# Changes to a minibinder against dihydropteroate synthase

The target is dihydropteroate synthase from *Candidatus* Methanomassiliicoccus intestinalis.

Target sequence: MKSNIFLSSSSKKPLVMGILNVTPDSFSDGGRHLDFKRAQVHAERMLDEGADIIDIGGESTRPGSLPVSVDEELKRVIPILKQIADSYDVPISVDTRKAEVAEAALEAGASIINDVSGFSNDMMELIASSGAKAVLMHSLWDPDVMQKNVCSDTYSDVISDMLVWAEQRIFAAEEFGVKKSQLIFDPGIGFGKLSSHNLEIIRRCSELKSIGLPLLIGASRKNFIGELTKKPPSERLGGSLAVVAAVYGCADIVRVHDVTETVDLVKVLDAIQDY

Starting minibinder: MSLREKKKKLWKLYKEGRKWFMEKFAEIKEKYGDDEEKFEEERKKLRKEQQKKNERMVRLLEEVIEARREEEES

Co-folded model of the target and the binder:
Amino acid sequence: MKSNIFLSSSSKKPLVMGILNVTPDSFSDGGRHLDFKRAQVHAERMLDEGADIIDIGGESTRPGSLPVSVDEELKRVIPILKQIADSYDVPISVDTRKAEVAEAALEAGASIINDVSGFSNDMMELIASSGAKAVLMHSLWDPDVMQKNVCSDTYSDVISDMLVWAEQRIFAAEEFGVKKSQLIFDPGIGFGKLSSHNLEIIRRCSELKSIGLPLLIGASRKNFIGELTKKPPSERLGGSLAVVAAVYGCADIVRVHDVTETVDLVKVLDAIQDY
Amino acid sequence: MSLREKKKKLWKLYKEGRKWFMEKFAEIKEKYGDDEEKFEEERKKLRKEQQKKNERMVRLLEEVIEARREEEES
């Protein structure tokens, strides 16, 4: 059984997961080679800045983006993932909804599967057989329909609905042979939720500890912050740090774009708590 | 009732409550959708019913959480 330092119950300081998006440069000469170089520089910077985990994803969610095939996703993710795994002793998470991509990523050196879709049966089989850690993220049962029709009535109480969903998903995973010790819970801030739901999850995050899983909070640069601050994603640093501070002592992992600033924040908050 | 049986019952209650809500919401939208004032009045009534019906589910959820903690402690 793997011992994983980021799951230590003796620490209130969250681990910092740095986001590495490997997206194509749509009109650049030699685009795939340049995309690899940019990803490499970015990953090395985040490690120098103090990231505890690197989360690698190759699928864009921008409006108008076409679906990414398994083959294309593999071409984006595997080379850089293998390079990082060969060069550094850092846990690597693969951000994918496809079991085939996750399997290849584990073979290349990843140890965590970060699946925003709540695990397909194929994904559960892989998690069970591989022993990998996996992030279980809350989402709606029918995301295509529910995303367009999210309203204040979508949830009776967003926390209670989420706790029931989590109990069911953990039960289902255990039936496939997944151990509860492999799972990390992500409440899915911004996935099928109004801004009011996102704020309520943050305010009530301690209640999510009742699930009995480590908590991953990913709120960095998200739209609800921009609605409050009237800022574009590149200018949402202050709001993103405010969320990290609000979930300090509750979150076991924070998934962020701005590694240096988040590491500094966490160090200072840790020192304040110890004093 | 075993923790496993409680979890299955919890999931069943949750699914039934959501199905009931979706059916009722569709009914009021079909019947009153052309009348914003009446639709909003019926929607608020439905929300109160939803919260009341969910009380049993919430109690069972609390039982599941407590039972799980007790098993983990022993």

All structures and binding effects described here are predicted from computer models, not measured.

## R43N + L61W

Relative to the starting design, which is the first reference, R43N + L61W is expected to hurt binding greatly. In the binder's second helix, Arg43 forms a salt bridge with target Asp153, and Leu61 rests against target Ser160, Leu163 and Val164. The mutant cannot be placed reliably on the target. Lost charge pairing or crowding by the large indole could be responsible.

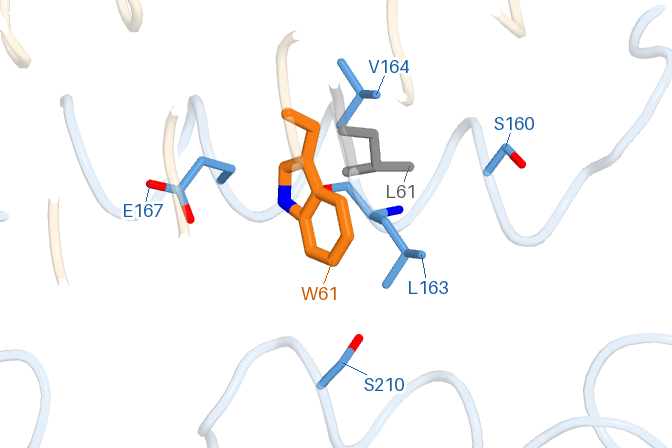
L61W beside target Ser160, Leu163 and Val164, with the old side chain gray, the new one orange and target residues blue. Here and below, any dashes link polar atoms that lie close in one sampled model; only those that persist from model to model count as bonds in the text.

## K7N + R68L

The pair K7N + R68L is also expected to hurt severely. Binder Lys7, in the first helix, only grazes the target. Binder Arg68, in the second, pairs with target Glu167 and hydrogen-bonds to the backbone of Ser210 and Ile211. Leucine can make none of these polar bonds, a plausible cause, although the mutant has no dependable bound model to inspect.

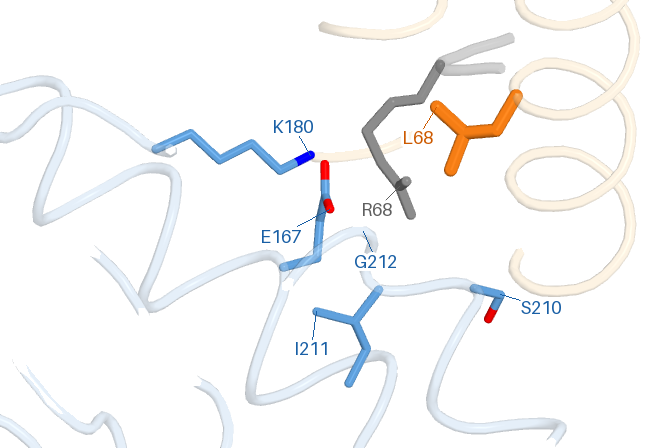
R68L with target Glu167, Lys180, Ser210 and Ile211.

## Y14K + R43N

Combining Y14K with R43N is expected to do substantial harm. Binder Tyr14 lies against target Asp161 and Val164, and lysine replaces its broad ring with a flexible, charged chain. Asparagine again removes the charge that binder Arg43 offers target Asp153. The mutant's binding position is uncertain, and neither change can be blamed alone.

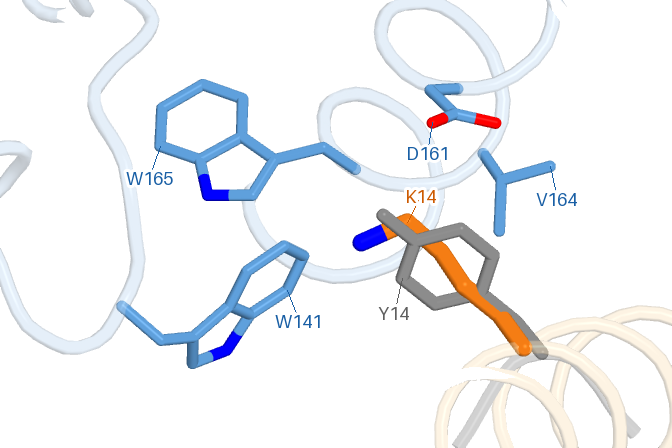
Y14K, laid onto the reference pose, near target Asp161, Val164 and Trp165.

## K7R + I65L

K7R + I65L is expected to help greatly. Where binder Lys7 hardly reaches the target, Arg7 forms salt bridges with target Glu167 and Glu174 and lies against Phe171. Its broad guanidinium group seems well suited to two carboxylates flanking an aromatic ring. Binder Ile65 packs against target Ser210, whereas Leu65 only brushes that area. The contacts point to arginine as the source of the gain, but the changes are not tested separately. Both carry forward in the new reference.

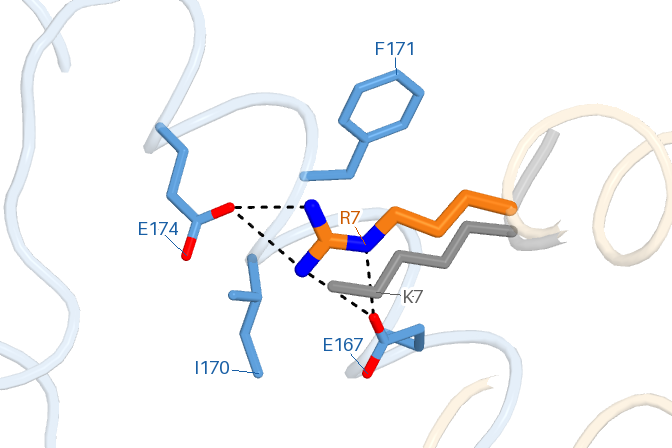
K7R with target Glu167, Phe171 and Glu174.

## R7F + Q51S

Against this new reference, R7F + Q51S is expected to hurt badly. Binder Phe7 packs against target Glu167, Gln168 and Phe171 but cannot keep arginine's salt bridges. In the binder's second helix, Gln51 hydrogen-bonds to the backbone of target Ser156, which the shorter serine scarcely reaches. Both polar losses may contribute.

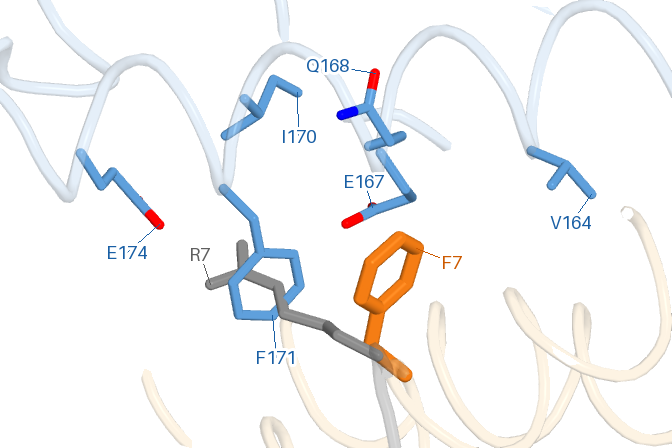
R7F with target Glu167, Gln168, Phe171 and Glu174.

## M57P

The single change M57P is expected to hurt greatly. Binder Met57 covers target Ser160 and Val164, while proline makes no lasting contact, and nearby binder Asn54 stops packing against target Ser156. Proline also lacks the amide hydrogen needed for helical hydrogen bonding, so it may distort the second helix.

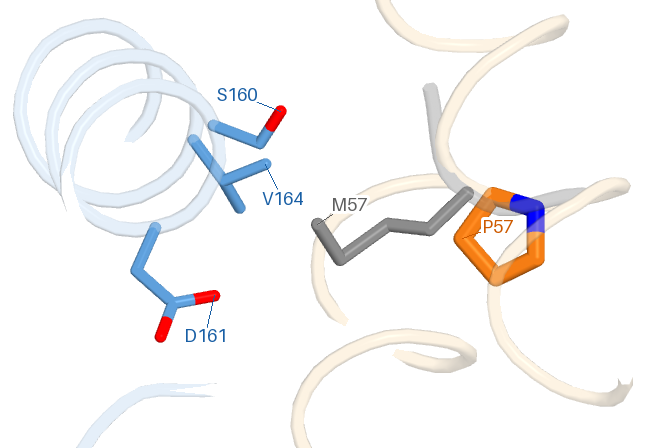
M57P opposite target Ser160, Asp161 and Val164.

## L10H + F21D

Considerable harm is expected from L10H + F21D, both in the first helix. Binder His10 still meets target Val164, as leucine does, but is a more polar partner for it. Binder Phe21 rests on target Asp153; aspartate loses that contact and may be repelled by the like charge. Binder Met57 also loses its packing on target Ser160 and Val164, suggesting a wider disturbance.

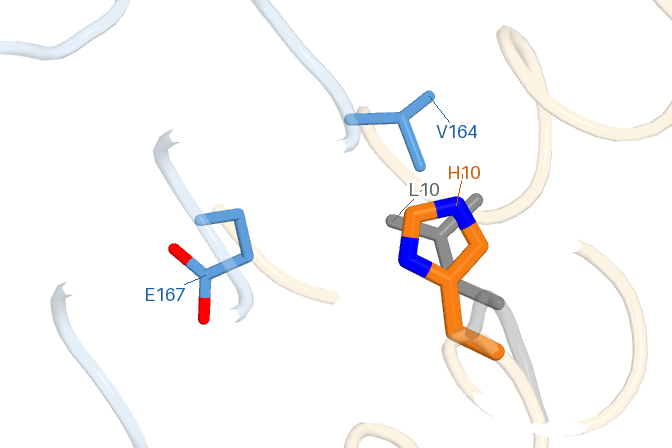
L10H near target Val164 and Glu167.

## R7F

On its own, R7F is expected to hurt. The ring again lies against target Glu167, Gln168 and Phe171, but this packing apparently cannot replace the salt bridges to Glu167 and Glu174, even though binder Arg68 now pairs with the latter. The penalty is smaller than for R7F + Q51S, which suggests that binder Gln51 and its hydrogen bond matter in their own right.

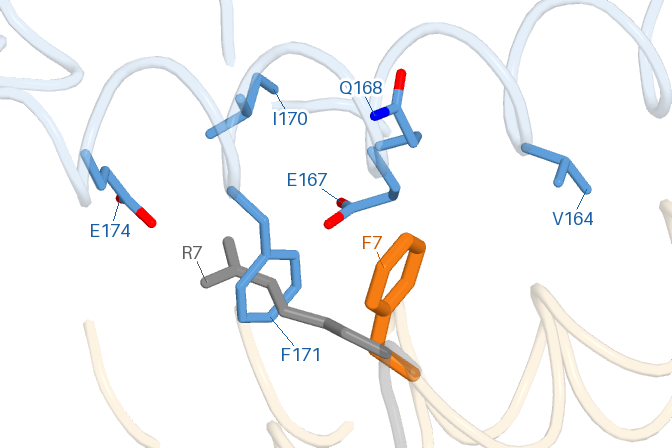
R7F among target Glu167, Gln168, Phe171 and Glu174.

## N54K + V64Y

N54K + V64Y, in the second helix, is expected to hurt severely. Binder Asn54 sits against target Ser156 and hydrogen-bonds to Ser160, while binder Val64 touches target Glu167. Both replacements are larger and may not fit, but no trustworthy complex emerges to confirm this.

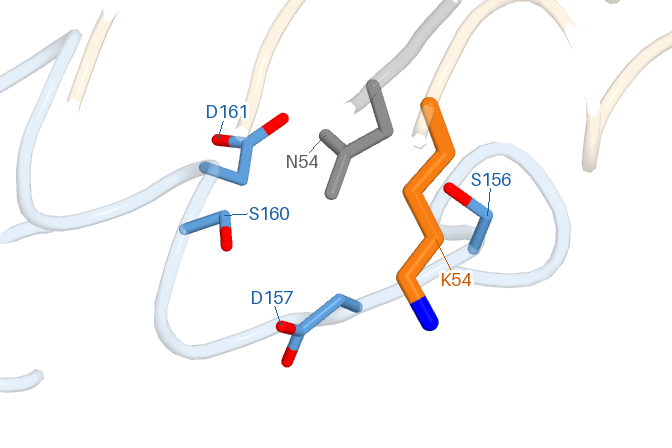
N54K with target Ser156, Asp157, Ser160 and Asp161.

## R7Q + Q51A

Binding is expected to suffer greatly with R7Q + Q51A. Binder Gln7 retains contact with target Phe171 and hydrogen-bonds to Glu167, but its neutral amide forms no salt bridges. Binder Ala51 cannot bond to the backbone of target Ser156. As with R7F + Q51S, polar anchors are lost in separate parts of the site.

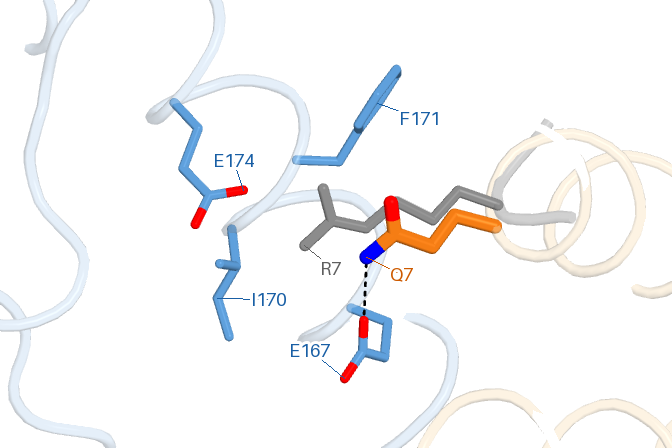
R7Q with target Glu167, Phe171 and Glu174.

## R4Q + R7I

The mutant R4Q + R7I is expected to hurt binding. Both new side chains still touch target Phe171, but binder position 4 gives up its salt bridge to target Glu175, and position 7 those to Glu167 and Glu174. This again suggests that the acidic patch rewards positive charge beyond packing alone, although the share due to R4Q is unknown.

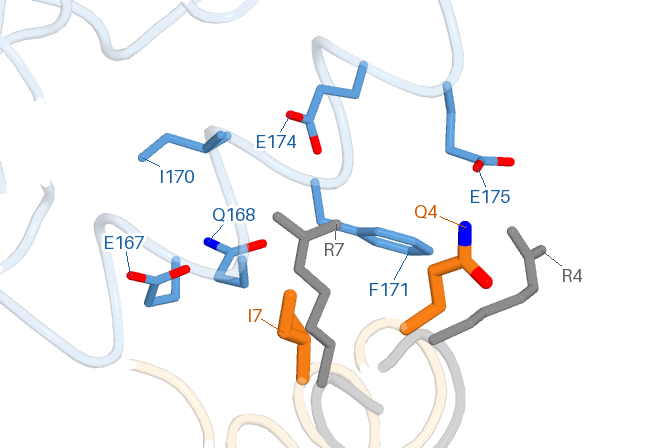
R4Q + R7I with target Glu167, Phe171, Glu174 and Glu175.

## L65M

L65M, late in the second helix, is expected to hurt. Binder Leu65 only skims target Glu167, Ser210 and Ile211, whereas methionine packs against Ser210, and binder Tyr14 gains a hydrogen bond to target Asp161. These contacts do not explain the penalty.

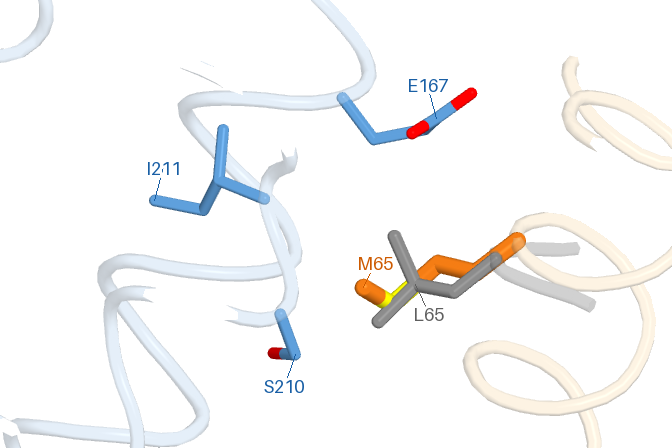
L65M near target Glu167, Ser210 and Ile211.

## W11H

W11H is expected to leave binding about the same, and is not carried forward. Binder Trp11 lies against target Val164, Trp165 and Gln168. Histidine keeps the Gln168 contact, meets Phe171 and hydrogen-bonds to Glu167. The smaller ring's new interactions may offset the lost nonpolar packing.

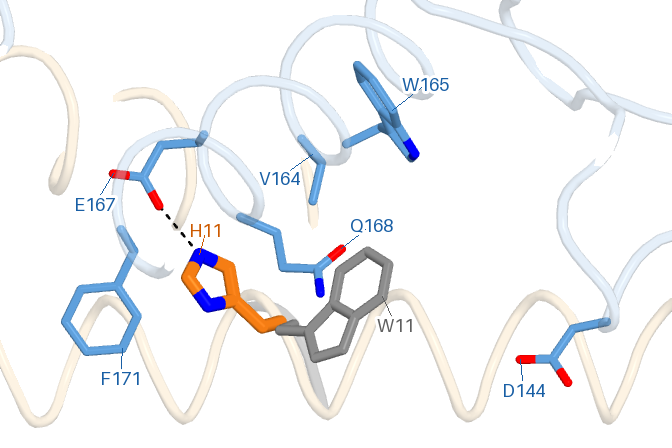
W11H with target Val164, Trp165, Glu167, Gln168 and Phe171.

## F25Q

Harm to binding is expected from F25Q. Binder Phe25 has only a glancing contact with target Asp153, and glutamine has none that persists. The cost may be indirect: binder Phe21 leaves Asp153, while binder Arg18 and Arg47 lose hydrogen bonds to the target backbone at Thr154 and Ser156, respectively. Phe25 may therefore hold these side chains in place against the loop.

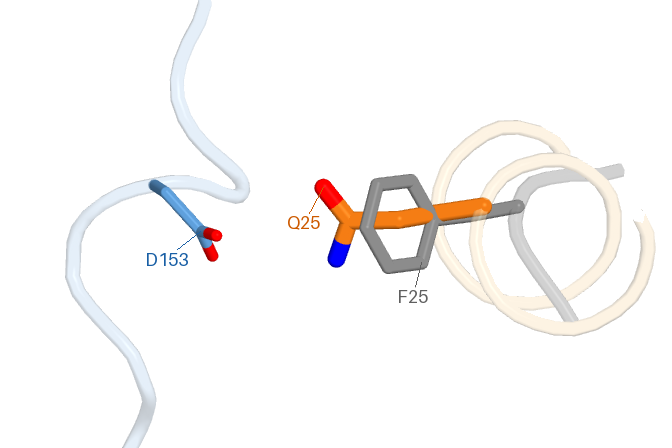
F25Q near target Asp153.

## G17K

G17K, in the first helix, is expected to help. Binder Gly17 makes no stable contact, whereas lysine reaches across to form a salt bridge with target Asp161 and a hydrogen bond to Ser156. These added bonds probably account for the gain, and replacing glycine may also steady the helix. The mutant becomes the reference.

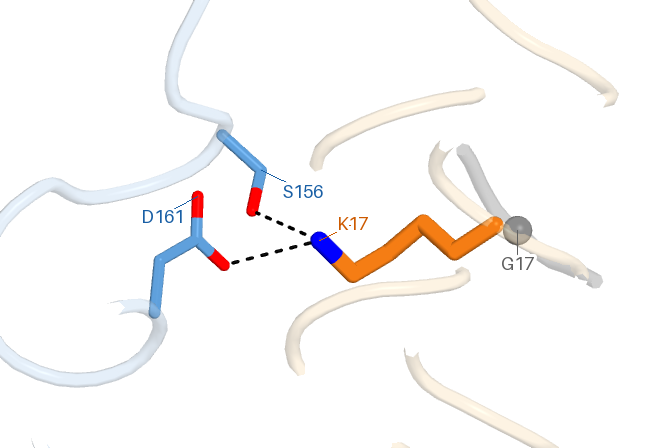
G17K with target Ser156 and Asp161.

## K7R + G17K + I65L

The best design overall carries K7R + G17K + I65L. Together these changes are expected to help greatly relative to the start, and the interface is modelled with confidence.

Final sequence: MSLREKRKKLWKLYKEKRKWFMEKFAEIKEKYGDDEEKFEEERKKLRKEQQKKNERMVRLLEEVLEARREEEES

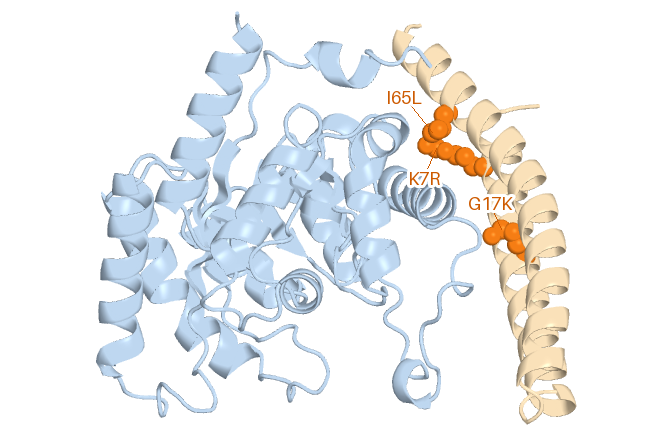
The final complex, with the target pale blue, the binder pale orange and the side chains of K7R + G17K + I65L as orange spheres.

The predictions favor a binder that surrounds a nonpolar centre with positive charges. In the centre, binder Leu10, Tyr14, Met57 and Leu61 cover target Val164, while position 11 accepts tryptophan or histidine. On one side, binder Arg7 pairs with target Glu167 and Glu174 beside Phe171, accompanied by binder Arg4 and Arg68, which pair with target Glu175 and Glu167. Leucine is preferred to methionine at binder position 65.

On the other side, the predictions favor binder Lys17 facing target Asp161, and an amide at position 51 long enough to reach the backbone of target Ser156. Binder Phe21 and Arg43 meet target Asp153, with binder Phe25 apparently in support. The models argue against neutral residues in place of Arg7, proline at position 57 and glutamine at position 25. On the weaker evidence of paired changes, they also discourage added bulk at binder positions 54, 61 and 64, an acid at position 21, and removal of the other interface arginines.